Shaping a minibinder against a bacterial metal-binding protein

The starting design is an 86-residue minibinder that lays its first and fourth helices against a surface made mostly of loops. That surface belongs to the target, a metal-binding protein from Pseudomonadota.

Target sequence: MKQFSLLLSFIWLLALGQHADAEESPAVAQATPAANAIQLDVFKSPTCGCCAAWIEHVEERGFAATVNHPADLAQVKKELGIAPEFQSCHTGVSKEGYVFEGHIPANIVLKFLNSPPKDALGLAVPGMPMGSPGMEVGDRFSAYEVILLKKDGSSEVYAKVEAAKEQY

Starting binder: PDYSNLDVDALFDILVEFQRLARARDEAGLRRLLRELEANAEAPPYADFVRRLQAAFERFRRDPGDMEVEQRAYDAFQDMYRRLQQ

On binder helix 1, F12 and L15 rest on target M130, D13 forms a salt bridge with target R140, and R23 hydrogen-bonds to the target backbone. Helix 4 runs from M67, beside target Q87 and S88, to the aromatic residues Y74, F77 and Y81, which gather around target V137. Every structure and binding outcome here is computed, and nothing is measured. Each step mutates the baseline, meaning the best design so far, and is judged against it.

Problem: Tell me if F77E compromises predicted binding.

Solution: Yes, predicted binding is severely compromised. Binder F77, on helix 4, lies against target M130 and V137, and the glutamate variant has no reliably modelled placement. The likely cost is trading a hydrophobic ring for a charge beside two nonpolar side chains.

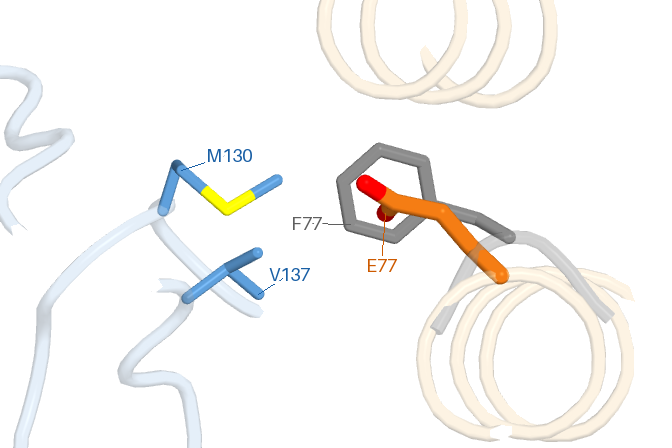
F77E beside target M130 and V137, with the old side chain in gray, the new one in orange and target residues in blue. The close-ups each come from a single predicted structure, whose polar contacts are dashed; the text counts only contacts that most of the models share.

Problem: Is modelled binding impaired by E70Y together with Y74R?

Solution: Yes, it is greatly impaired in the model. On helix 4, E70 touches target M128, while Y74 covers target C50, M135 and V137. The double mutant finds no convincing position. Arginine seems a poor match for that nonpolar patch, but this step cannot separate the two mutations.

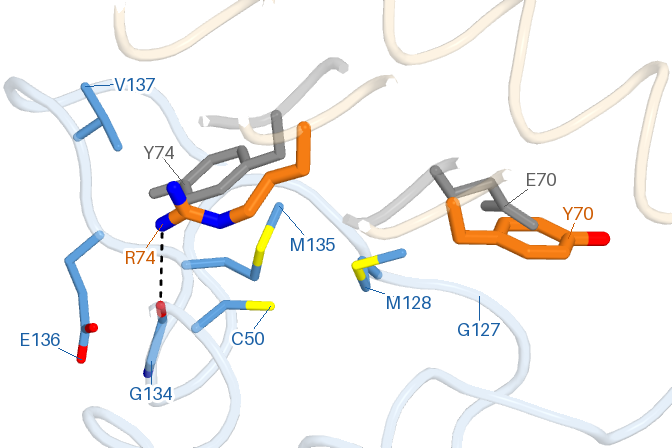
E70Y and Y74R with target residues including C50, M128, M135 and V137.

Problem: Would swapping the baseline for the F12D variant improve the design?

Solution: No, it is a predicted setback. The ring of binder F12 sits against target M130 and R140, and with aspartate the binder's placement becomes uncertain. An acid near arginine may look attractive, but this helix 1 position probably needs a broad nonpolar face to cover the methionine and the arginine's carbon chain.

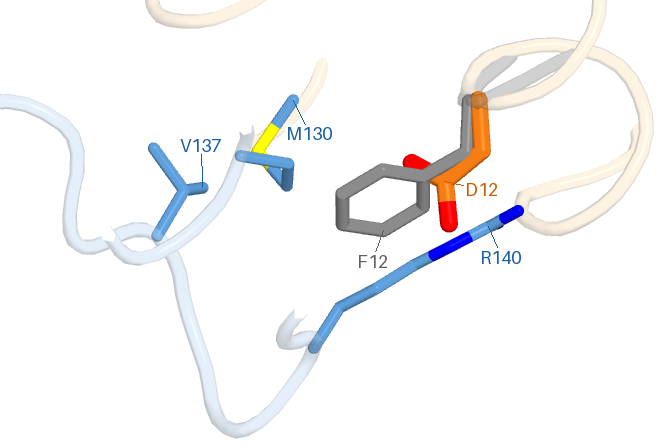
F12D, laid onto the baseline's pose, with target M130, V137 and R140.

Problem: Would you keep the Y74W variant or drop it?

Solution: Either way; predicted binding hardly shifts, so the baseline retains Y74. Tryptophan preserves the contacts with target C50, M135 and V137 and also reaches M130. The site appears to accept a larger aromatic ring without rewarding it.

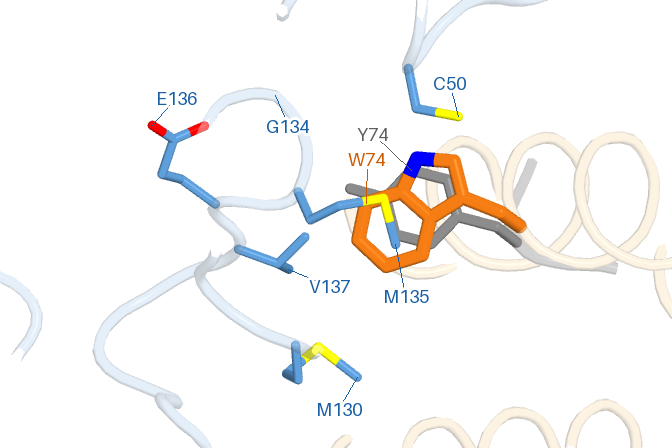
Y74W among target residues including C50, M130, M135 and V137.

Problem: In the computational model, does R23K tighten or loosen the complex?

Solution: It loosens the modelled complex. Binder R23 hydrogen-bonds to the backbone of target E85 and Q87 and leans on P126 and G127. The lysine variant cannot be placed with confidence. Lysine keeps the charge, so arginine's reach and flat, branched tip are probably what is missed.

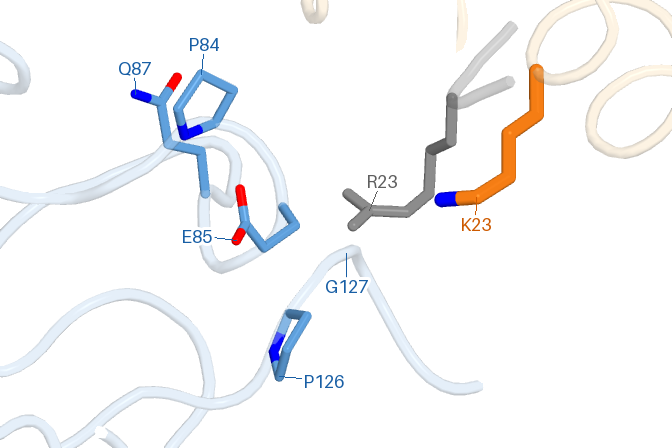
R23K near target P84, E85, Q87, P126 and G127.

Problem: Give me a call on E70L: keep, cut, or indifferent?

Solution: Cut; predicted binding worsens. Binder E70 lies against target M128, which might seem to invite leucine, yet the variant yields no dependable arrangement. That contact alone does not explain the loss, though glutamate's polar end may matter.

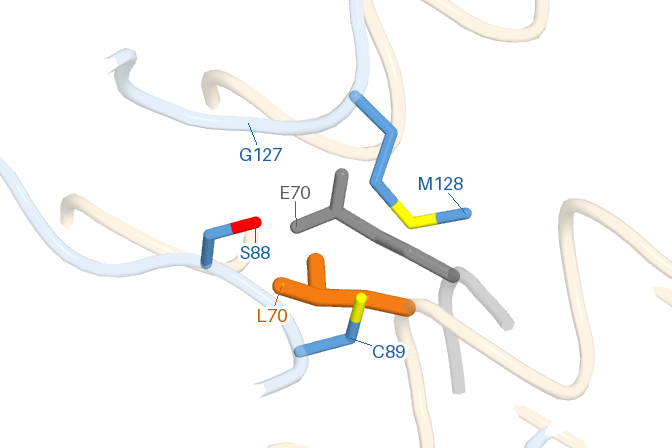
E70L with target S88, C89, G127 and M128.

Problem: Tell me if E68D compromises binding in the model.

Solution: Yes, modelled binding is compromised. E68, on helix 4, touches target S45 and hydrogen-bonds to it, whereas the variant has no trustworthy pose. Aspartate carries the same charge on a chain one carbon shorter and may fall short of the serine.

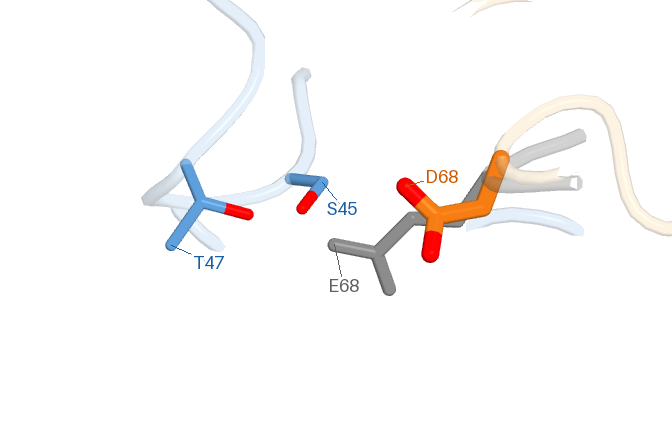
E68D beside target S45 and T47.

Problem: Is predicted binding impaired by M67L?

Solution: Yes, the model says it is impaired. Binder M67 nestles against target Q87 and S88, while leucine leaves both and touches target K77. Both side chains are hydrophobic, so the slender, flexible shape of methionine probably suits this loop better than a branched one.

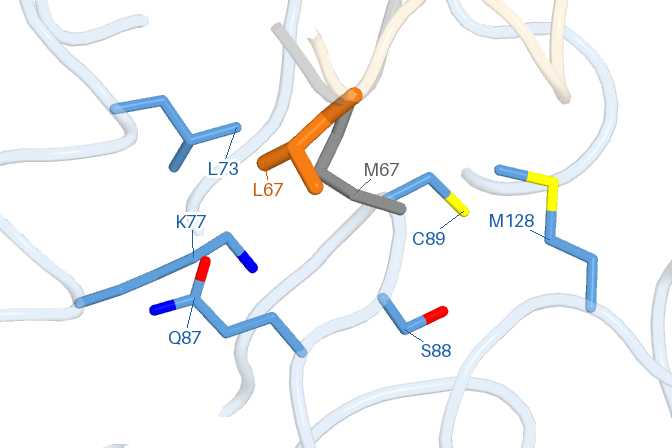
M67L with target residues including K77, Q87, S88 and C89.

Problem: Would replacing the baseline with the M67R variant be an improvement?

Solution: No, it is a large predicted setback. Methionine's fit against target Q87 and S88 gives way to a complex too uncertain to interpret. Arginine is also long and flexible, which suggests that its bulky, charged tip is the trouble.

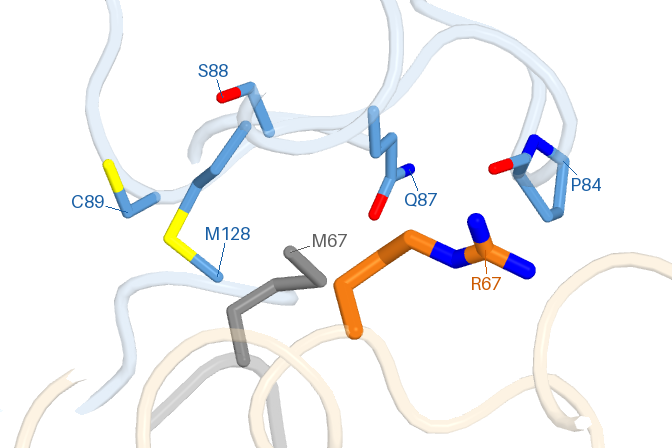
M67R near target P84, Q87, S88, C89 and M128.

Problem: Would you keep the Q71E variant or drop it?

Solution: Keep it; predicted binding improves, and this variant becomes the baseline. On helix 4, Q71 touches target C48. Glutamate holds that contact, adds target C89 and M128, and hydrogen-bonds to target S45, while binder E68 loses its own bond to that serine. The size barely changes, so the gain may come from a stronger hydrogen-bond acceptor that seats the side chain more closely.

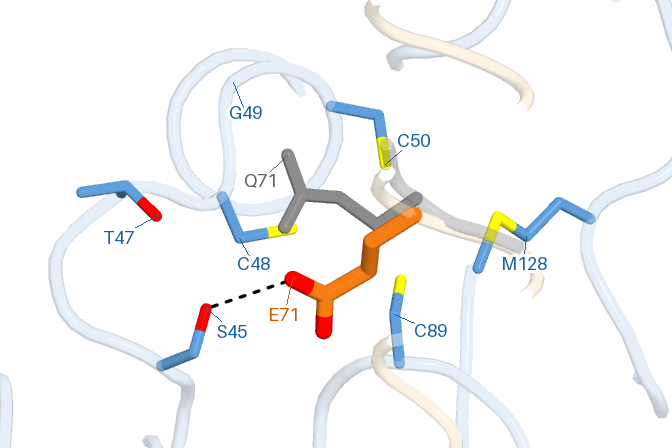
Q71E with target residues including S45, C48, C89 and M128.

Problem: In the model, do N5D and L15A together tighten or loosen the complex?

Solution: They tighten the modelled complex greatly, and both join the baseline. Binder position 5, in a loop, makes no lasting target contact before or after. On helix 1, L15 presses on target M130, which alanine only grazes. Meanwhile binder V8 gains target R140, and binder F12 trades target V137 for F141 and S142. Binder R23 loses its hydrogen bonds to the backbone of target E85 and Q87. A smaller residue at 15 may let helix 1 settle differently, but neither mutation is tested alone, so the credit belongs to the pair.

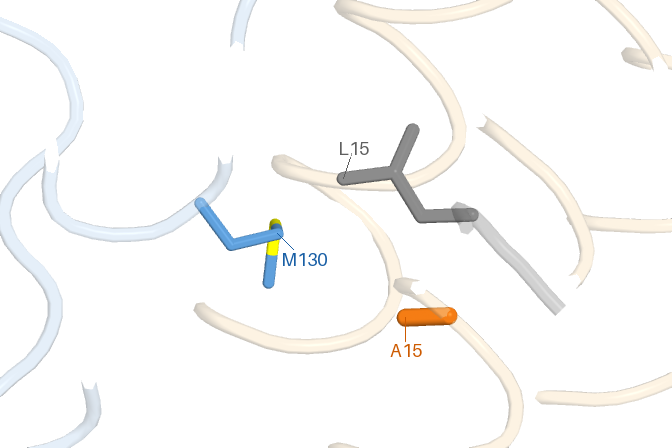
L15A beside target M130.

Problem: Give me a call on V8D with F12V: keep, cut, or indifferent?

Solution: Cut; predicted binding worsens sharply. Binder V8 rests on target R140, but aspartate finds no steady partner. Valine at 12 keeps target R140 and picks up V137, giving up M130, F141 and S142. Binder D9 also loses its salt bridge to target R140, and binder V16 leaves target M130 and S142. New helix 4 contacts, including a hydrogen bond from D75 to the backbone of target G49, do not compensate. Together the mutations seem to unseat helix 1.

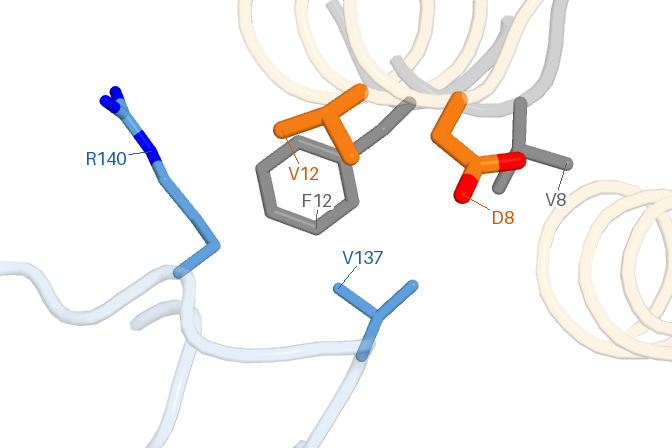
V8D and F12V with target V137 and R140, the old binder laid onto the new pose.

Problem: Tell me if F77S compromises predicted binding.

Solution: Yes, and the predicted loss is large. Binder F77 now touches target M130, V137 and R140, and the serine variant has no credible docked position. Since uncharged serine fares badly, as glutamate does, losing the large hydrophobic ring is the likely common cause.

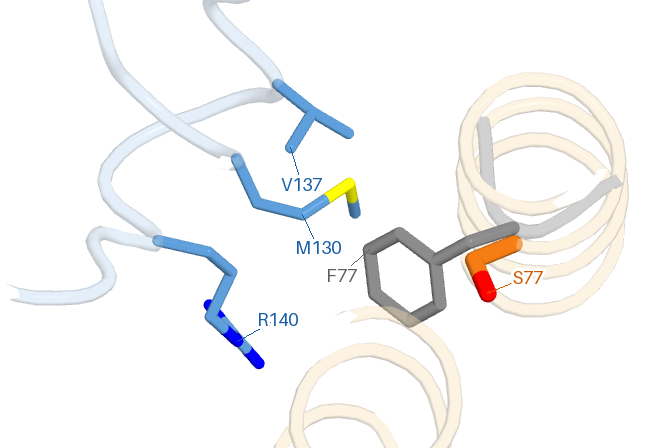
F77S, laid onto the baseline's pose, with target M130, V137 and R140.

Problem: Is modelled binding impaired by Q78K?

Solution: Not at all; it is enhanced in the model, and Q78K enters the baseline. At this helix 4 position, glutamine and lysine both lie against target V137, so the contacts do not explain the gain. Longer-range attraction to acidic target residues such as E136 is one possibility.

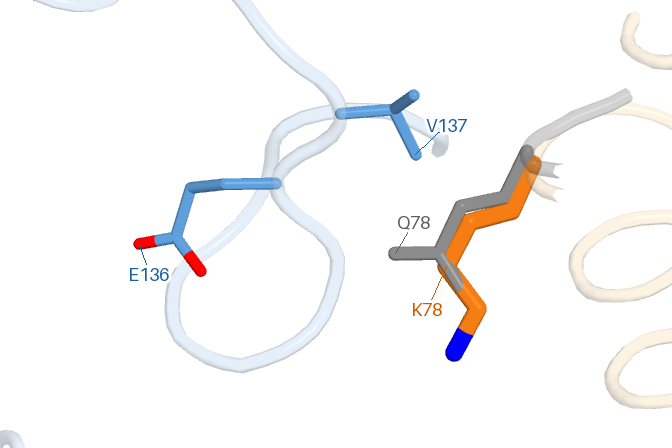
Q78K beside target E136 and V137.

Problem: Would swapping the baseline for the A15S variant improve the design?

Solution: No, it is predicted to be a lateral change, and A15 stays. Alanine and serine each just brush target M130. With so little contact, an added hydroxyl apparently makes little difference.

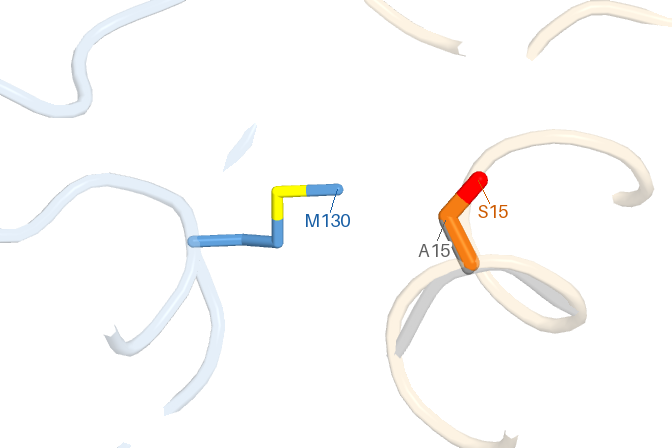
A15S beside target M130.

Problem: Would you keep the M67D variant or drop it?

Solution: Drop it; predicted binding suffers badly. Binder M67 now spans target Q87, S88 and C89, while aspartate reaches only C89. Both charges tried here cost more than leucine does, suggesting that the site prefers a long, uncharged side chain.

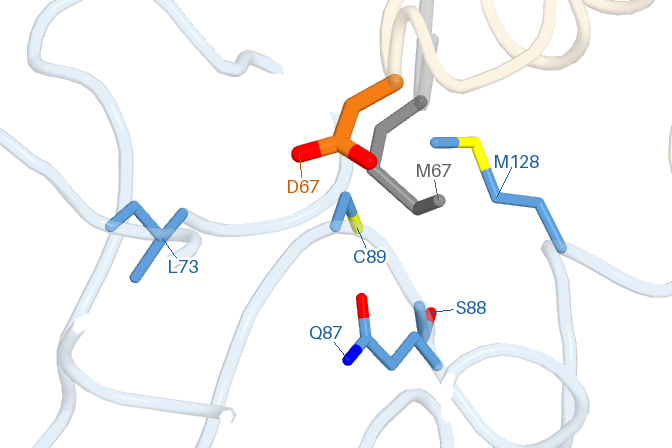
M67D with target L73, Q87, S88, C89 and M128.

The best design overall carries N5D, L15A, Q71E and Q78K. It is predicted to bind far better than the start, and its interface is modelled with confidence.

Final binder: PDYSDLDVDALFDIAVEFQRLARARDEAGLRRLLRELEANAEAPPYADFVRRLQAAFERFRRDPGDMEVEERAYDAFKDMYRRLQQ

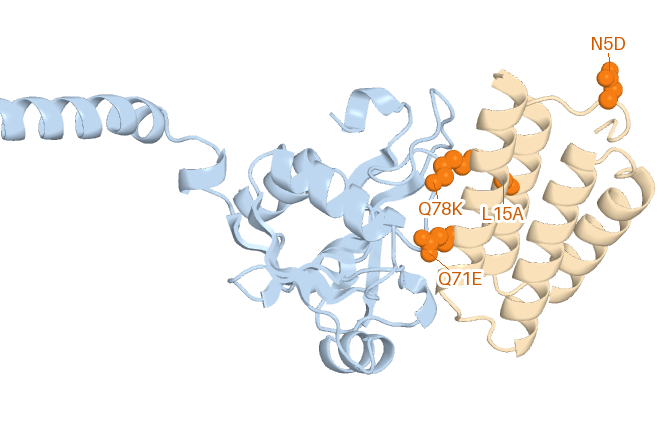
The whole final complex, with the target in pale blue, the binder in pale orange and the side chains that differ from the start as orange spheres.

The predictions favor a binder that covers target M130, V137 and their neighbors with aromatic rings. That means phenylalanine at binder positions 12 and 77 and tyrosine or tryptophan at 74, with the untested Y81 alongside. A small residue at 15, alanine or serine, suits the design that also carries D5. In the final model, binder V8 and D9 meet target R140, binder V16 and Q19 flank target M130, and Y74 hydrogen-bonds to the backbone of target E136.

Elsewhere on the binder, the predictions favor arginine at 23, methionine at 67, lysine at 78 and glutamate at 68, 70 and 71. In the final model, E70 hydrogen-bonds to the backbone of target M128, which leucine's side chain could not do. E71 rests on target C50 and M128, and neither it nor E68 retains a bond to target S45. The changes to avoid are small or charged replacements for the interface phenylalanines, either charge at 67, and the seemingly mild R23K, E68D and M67L, each of which weakens predicted binding in the starting design.